Designing an antibody against a Paenibacillus helix-turn-helix protein

The binder covers a strongly acidic surface on its target, a helix-turn-helix domain containing protein from an unclassified Paenibacillus. Here a loop near the N-terminus lies beside two helices and their connecting turn, with hydrophobic side chains scattered among the carboxylates.

Target sequence: MLERLKIYIACEDVNMIWDERDVLAFDSMWNEGLSIEDIAKSFDRDADEIALLIMDRARRGLIKNRPNGVFGRRMPA

Starting antibody Fv: VH: QVQLEQSGAEVKKPGSSVKVSCKASGPGSNSRYVSWVRQAPGQGLEWMGRIDRKDGIANYAQKFQGRVTFTADKSTATSYMELRSLKSEDTAVYYCARFRLLDGSRAMDVWGLGTTVTVSS VL: DIVMTQSPLSLPVIPGEPASISCRSSQSLISILGRNKLDWYLQKPGQSPQLLIYLASNRASGVPDRFSGSGSGTDFTLTISRVEAEDVGVYYCLQSLSLIRLTFGGGTKLEIK

In silico complex, binder last:
């Protein structure tokens, strides 16, 4: 009897679910150049979850490169 | 700063359930996530899971899956942990903690004082 | 699950002397943003745990600067530059790389001797 293959599910330990209005707000924050930490704070989501949303939006062509890349600029306190 | 008030000590019989409360008050009491951690006598800390108070969705450590339920009541800023089918091994101090973002990463920065649950016949 | 291993289990120290506590993970804790998802907690006798260090090296608010965290990937160290009597307790590392399956190390008891 052959051993069953192990199944690996990518990103199963992060929340990939977003409200569509929050995604649109994310696109605006990205275009404004906000840092990933400030975007994460705004949505109260781990910065790793923001990074995955960036990848999804970019691969769909819905956001473009920006001057400070993923890390952006920090908002004043 | 936020303060977390936990319900009082409980003595329970095997097979019963316990529900521990955790009420947030003060500045920052509307934090989204609450984490639950337990500590058996003389043992280390054990992460049980968390609840997102915004949507009521909880995630549980595998050991507790199926036996524990986290809930939250936004109107009273109170979170609850219910552990069912209690065994003597569930004797522990149960902590709630604010699970907050610090520089884009979550950490348990404020803790309750703990609730002692004793399971004995 | 990610296994967190601490050493030593018990660490007697003389006040005024330095102390180091080790934490090792079963896999790298470097996230996709290049940050080490490791925290340190202290539980003083009879008290709730308190956050000392987050993201491997950042001191939490109110934590004295004699506490510092270092390391990367799978090997991390908490260092106390000069131990004071109030530093006694059990130190725990915690990985948060897995955002819904956090795991603590087994703890290191720091005691004065």
């Amino acid at each position: 009897m052959l051993e069953r293959l192990k199944i690996y599910i990518a990103c199963e330990d992060v929340n990939m679910i977003w409200d569509e209005r929050d995604v649109l707000a994310f696109d605006s924050m990205w275009n404004e150049g906000l840092s990933i930490e400030d975007i994460a704070k705004s949505f109260d989501r781990d910065a790793d979850e923001i990074a995955l949303l960036i990848m999804d939006r970019a691969r769909r062509g819905l956001i473009k490169n920006r001057p400070n890349g993923v890390f952006g600029r920090r908002m004043p306190a | 700063q936020v303060q977390l008030e936990q319900s009082g000590a409980e003595v329970k019989k095997p097979g019963s359930s316990v529900k521990v409360s955790c009420k947030a008050s003060g500045p920052g009491s509307n934090s989204r996530y609450v984490s639950w951690v337990r500590q058996a006598p003389g043992q280390g800390l054990e992460w049980m899971g968390r609840i997102d108070r915004k949507d009521g969705i909880a995630n549980y450590a595998q050991k507790f899956q199926g036996r524990v339920t986290f809930t939250a009541d936004k109107s009273t800023a109170t979170s609850y942990m219910e552990l069912r089918s209690l065994k003597s091994e569930d004797t522990a101090v149960y902590y709630c903690a604010r699970f907050r973002l610090l520089d884009g990463s979550r950490a348990m920065d404020v803790w309750g004082l703990g609730t002692t649950v004793t399971v004995s016949s | 699950d990610i296994v967190m291993t601490q050493s030593p289990l018990s660490l007697p120290v003389i006040p005024g002397e330095p102390a180091s506590i080790s934490c090792r993970s079963s896999q790298s804790l470097i996230s996709i943003l290049g940050r080490n998802k490791l925290d340190w907690y202290l539980q003083k006798p009879g008290q709730s745990p308190q956050l000392l260090i987050y993201l491997a090296s950042n001191r939490a608010s109110g934590v004295p600067d004699r506490f510092s965290g270092s390391g990367s990937g799978t090997d991390f160290t908490l260092t106390i530059s000069r131990v004071e009597a109030e530093d006694v307790g059990v130190y725990y590392c915690l990985q948060s790389l897995s955002l819904i399956r956090l795991t603590f190390g087994g703890g290191t008891k720091l005691e004065i001797k």

Binder residues carry H: for the heavy chain or L: for the light chain and are numbered sequentially along each; target residues have no prefix. Every structure and effect described here comes from computer prediction, not measurement.

1. What does L:L33D/L:L99G do to the starting design? Predicted affinity decreases sharply, and both leucines stay. L:Leu33 in CDR-L1 rests against the helical residues Ile36, Ala47 and Ala51, while L:Leu99 in CDR-L3 lies against Val14, Asp46 and Glu49. The mutant cannot be placed reliably, so its contacts are unknown. A carboxylate probably suits the hydrophobic patch poorly, and glycine removes a packing side chain, but either mutation could be responsible.

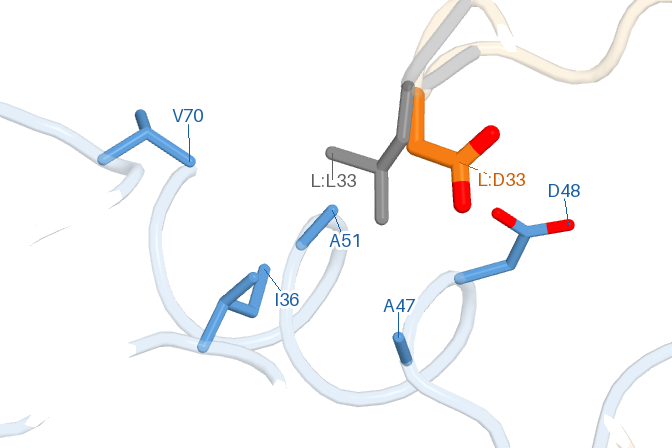
L:L33D is overlaid on the earlier pose, with the old side chain gray, the new one orange, and target residues Ile36, Ala47, Asp48, Ala51 and Val70 blue. Only one of the repeated predictions is pictured each time, with dashes for its possible hydrogen bonds; the discussion ignores those that don't recur across predictions.

2. How does L:L99T fare? It is predicted to improve binding and is carried forward. L:Thr99 still packs against Val14 and Asp46, but also hydrogen-bonds to Glu49 and the Asn15 backbone, and forms a main-chain hydrogen bond with Asp13. L:Ile100 gains packing with Val14 and Asn15, as does L:Arg101 with Glu12, while L:Ile32 loses Leu52. A small side chain with a hydroxyl seems to fit this partly polar site better than leucine.

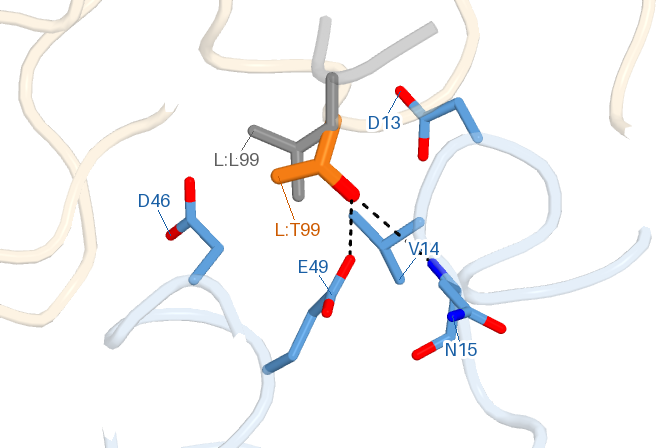
L:L99T is shown with target residues Asp13, Val14, Asn15, Asp46 and Glu49.

3. What follows from L:L33F/L:I100L? The pair is predicted to be deleterious relative to the best design so far and is dropped. It alters both the leucine on the hydrophobic patch and the CDR-L3 isoleucine lying along Asp13, Val14 and Asn15. No dependable pose emerges. The ring may crowd the patch, or the changed branching may disturb the fit along the loop.

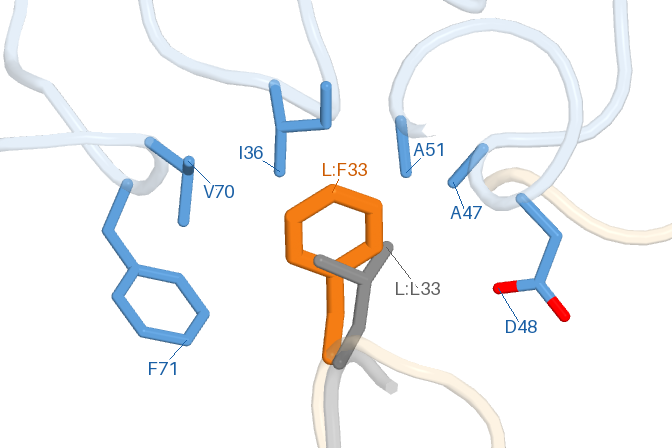
L:L33F appears with target residues Ile36, Ala47, Asp48, Ala51, Val70 and Phe71.

4. And L:S31G/L:L33F? This mutant is less likely to bind, by the model, and is set aside. L:Ser31 in CDR-L1 hydrogen-bonds to Asp48, and glycine has no hydroxyl to offer. That loss or the bulk of phenylalanine could matter, but the pose is too uncertain to show new contacts.

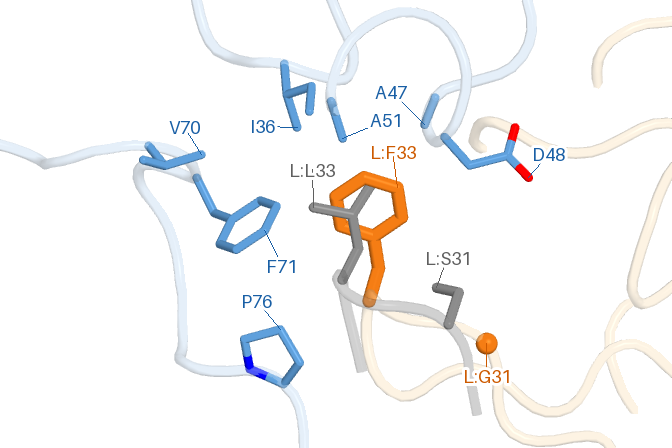
L:S31G/L:L33F is drawn with nearby target residues, including Ile36, Ala47, Asp48 and Ala51.

5. What is the effect of H:R106L/L:S98G? Predicted affinity increases, and both mutations join the best design so far. H:Arg106 in CDR-H3 gives up its salt bridge and hydrogen bond to Asp44, leaving a leucine that only grazes Asp44 and Asp46. In CDR-L3, L:Ser98 gives up its hydrogen bond to Asp13. Meanwhile H:Tyr33 gains a hydrogen bond to the Asp44 backbone, and H:Leu101 shifts from Asp44 and Arg45 to Ala40 and Lys41. This resettling may outweigh the lost polar contacts, though neither mutation can be credited alone.

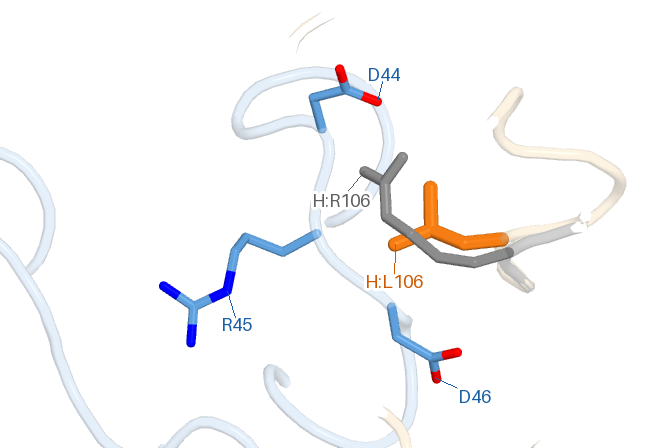
H:R106L is shown beside target residues Asp44, Arg45 and Asp46.

6. How does the complex respond to L:L33F/L:G98L? The pair is predicted to destabilize it greatly and is discarded. Larger side chains replace the leucine on the hydrophobic patch and the glycine skimming Asp13. Crowding is plausible, but there is no trustworthy pose to confirm it.

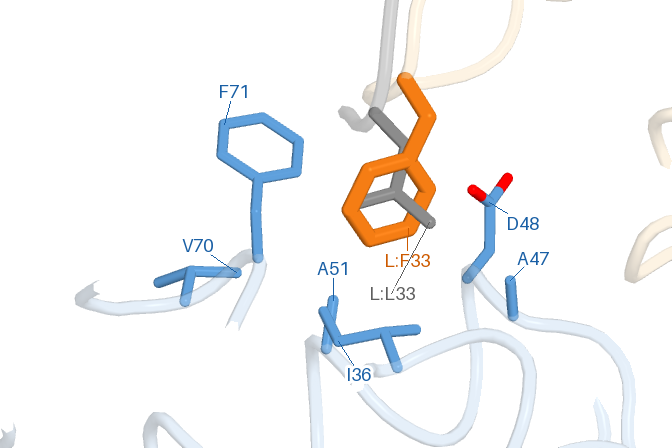
L:L33F is seen with target residues Ile36, Ala47, Asp48, Ala51, Val70 and Phe71.

7. What does L:N58K change? It is predicted to be neutral and is not kept. Neither asparagine nor lysine at this CDR-L2 position makes a lasting contact. The added positive charge apparently sits too far from the acidic surface to help.

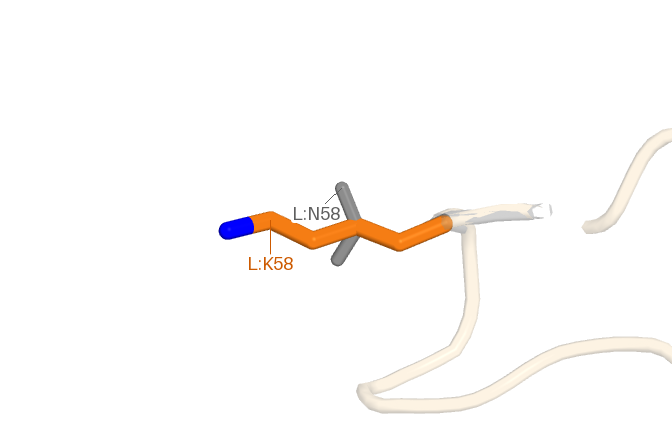
L:N58K is shown with no target residue near enough to draw.

8. What comes of H:D55L/H:D103A? The pair is predicted to be beneficial, and this mutant becomes the best design so far. Neither aspartate has a steady target contact. Now H:Leu55 in CDR-H2 packs against Ile17 and Asp19, while H:Ala103 in CDR-H3 brushes Glu37. The new packing and the removal of negative charge near an acidic target could both contribute.

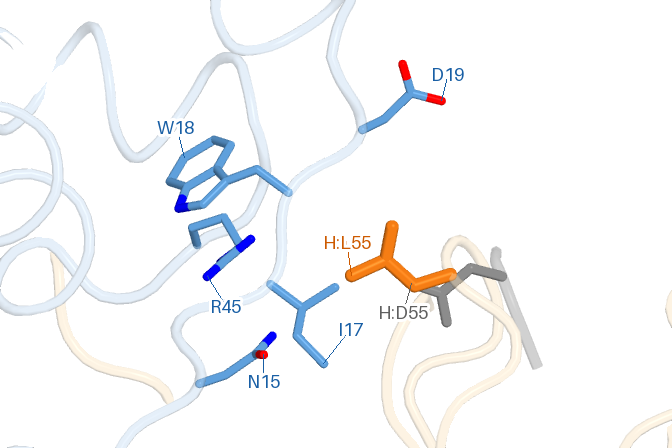
H:D55L appears with target residues Asn15, Ile17, Trp18, Asp19 and Arg45.

9. How does H:A103E/L:S96T compare? Predicted affinity is about unchanged, so neither mutation is adopted. H:Glu103 brushes Glu37 just as alanine does, and neither L:Ser96 nor its replacement in CDR-L3 steadily engages the target. Negative charge seems tolerable at this marginal heavy-chain position.

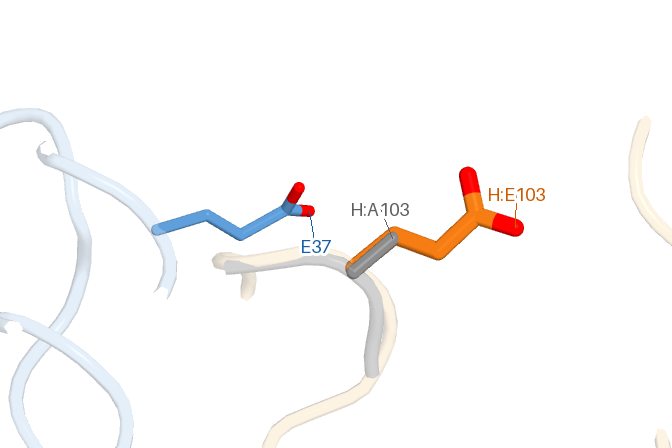
H:A103E is drawn beside target residue Glu37.

10. What about H:K54Y/H:A103E? By the model, this mutant is about as likely to bind as the best design so far, which stands. In CDR-H2, the salt bridge from H:Lys54 to Asp22 gives way to a tyrosine hydrogen bond and packing with the same residue, possibly an even trade. H:Glu103 again hardly reaches Glu37.

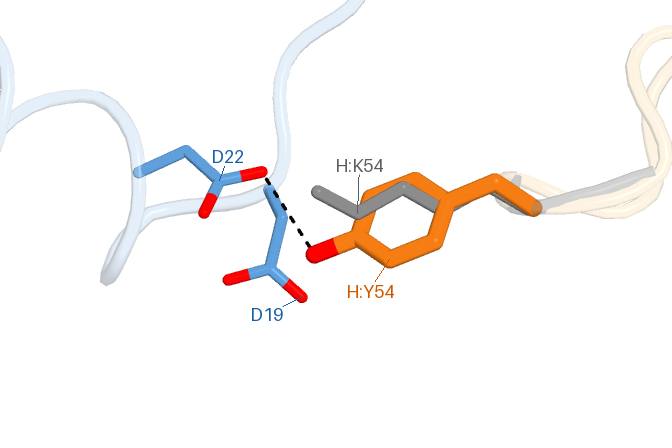
H:K54Y is shown with target residues Asp19 and Asp22.

11. What happens with L:G98Y? It is predicted to impair binding, and glycine stays. Tyrosine packs against Asp13, which glycine only skims, but L:Arg101 loses its packing with Glu12 and Asp13. The ring appears to gain its contact at a neighbour's expense.

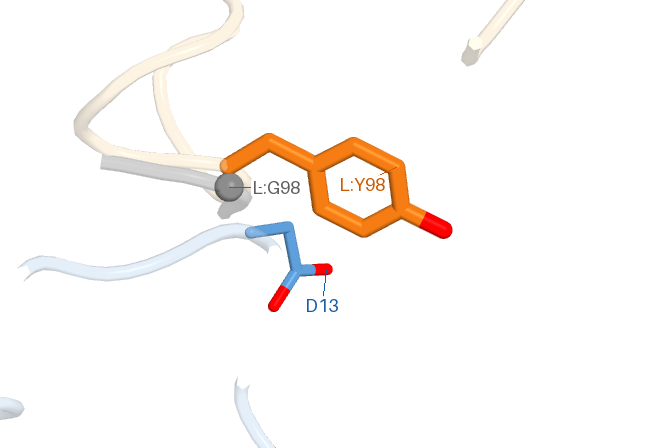
L:G98Y is seen next to target residue Asp13.

12. Where does H:K54Y/L:L97F lead? The combination is predicted to be neutral and is left behind. Tyrosine again replaces the Asp22 salt bridge with a hydrogen bond and packing. L:Leu97 in CDR-L3 only grazes Val14, and phenylalanine merely extends that light touch to Asp13.

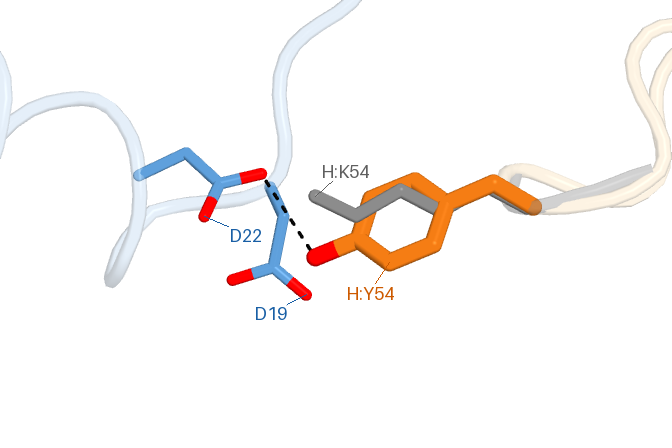
H:K54Y appears alongside target residues Asp19 and Asp22.

13. What does H:K54Y do alone? Predicted affinity holds roughly level, and lysine is retained. The same exchange occurs at Asp22, now without a second mutation, supporting the inference that the two ways of engaging this carboxylate are comparable.

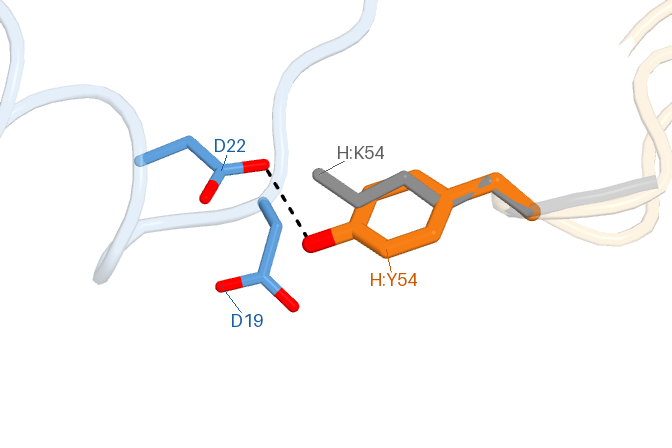
H:K54Y is drawn near target residues Asp19 and Asp22.

14. How does H:G104H/L:R101H turn out? It is predicted to destabilize the complex and is rejected. H:His104 in CDR-H3 preserves glycine's main-chain hydrogen bond with Ala47 and adds packing against Glu37, while H:Ser105 gains a hydrogen bond to Asp46. However, replacing L:Arg101 in CDR-L3 removes the Glu12 salt bridge and leaves only a faint contact with Asp13. H:Leu101 also loses Ala40, and L:Leu33 loses Ala51. The losses presumably dominate, though each mutation's share is unknown.

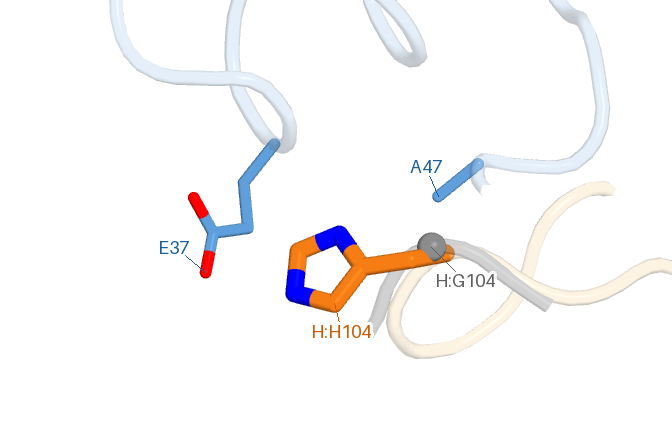
H:G104H is shown with target residues Glu37 and Ala47.

15. What results from H:A103G/L:K37R? Predicted binding stays much the same, and neither mutation is kept. L:Arg37 in CDR-L1 maintains lysine's salt bridges to Asp46 and Asp48 and adds packing against Asp48, while H:Gly103 scarcely meets Glu37. H:Leu106 gains packing and a backbone hydrogen bond with Asp46, but H:Tyr33 loses its packing against Asp44. With the charge conserved, these shifts may balance.

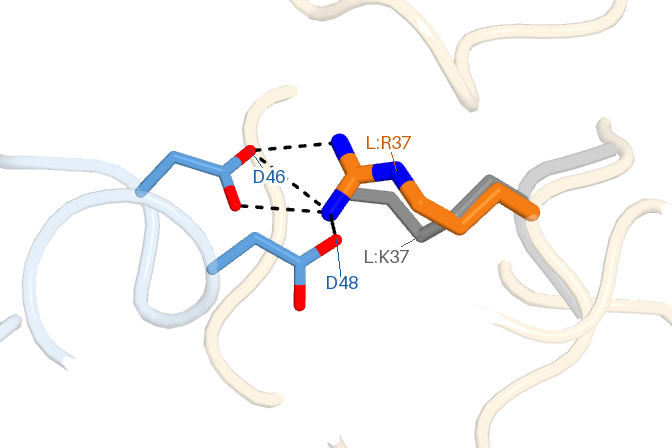
L:K37R is seen with target residues Asp46 and Asp48.

The best design overall is mutant 8, carrying H:D55L/H:D103A/H:R106L/L:S98G/L:L99T. Its predicted binding is far better than that of the starting design, and its interface is modelled with moderate confidence.

Final sequence: VH: QVQLEQSGAEVKKPGSSVKVSCKASGPGSNSRYVSWVRQAPGQGLEWMGRIDRKLGIANYAQKFQGRVTFTADKSTATSYMELRSLKSEDTAVYYCARFRLLAGSLAMDVWGLGTTVTVSS VL: DIVMTQSPLSLPVIPGEPASISCRSSQSLISILGRNKLDWYLQKPGQSPQLLIYLASNRASGVPDRFSGSGSGTDFTLTISRVEAEDVGVYYCLQSLGTIRLTFGGGTKLEIK

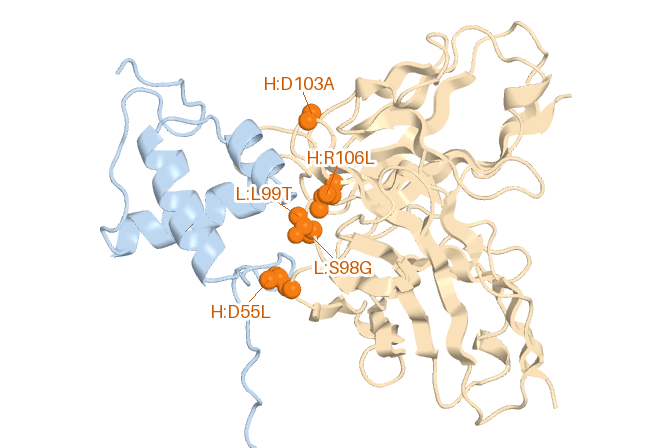
The whole final complex shows the target in pale blue, the binder in pale orange, and side chains that differ from the start as orange spheres.

Along the target's N-terminal loop, the predictions favor a small hydrogen-bonding side chain at L:Thr99, hydrophobic packing from L:Ile100, and a positive L:Arg101 reaching Glu12, with little bulk at L:Gly98. At the helices and turn, they favor aliphatic side chains at L:Ile32, L:Leu33 and H:Leu101, a hydroxyl at L:Ser31, and lysine or arginine at L:37 facing Asp46 and Asp48. H:Arg32, H:Tyr33 and H:Gly104 hydrogen-bond to the target's backbone. In CDR-H2, the favored design sets hydrophobic H:Leu55 and H:Ile57 against Ile17, while either lysine or tyrosine at H:54 serves Asp22.

The predictions argue against a large residue at L:98. They also caution against aspartate or phenylalanine at L:33 and against losing L:Arg101, although those changes appear only alongside other mutations. Acidic as this target is, positive charge is not favored everywhere: the best design keeps its salt bridges to Glu12, Asp22, Asp46 and Asp48, yet does without the one to Asp44.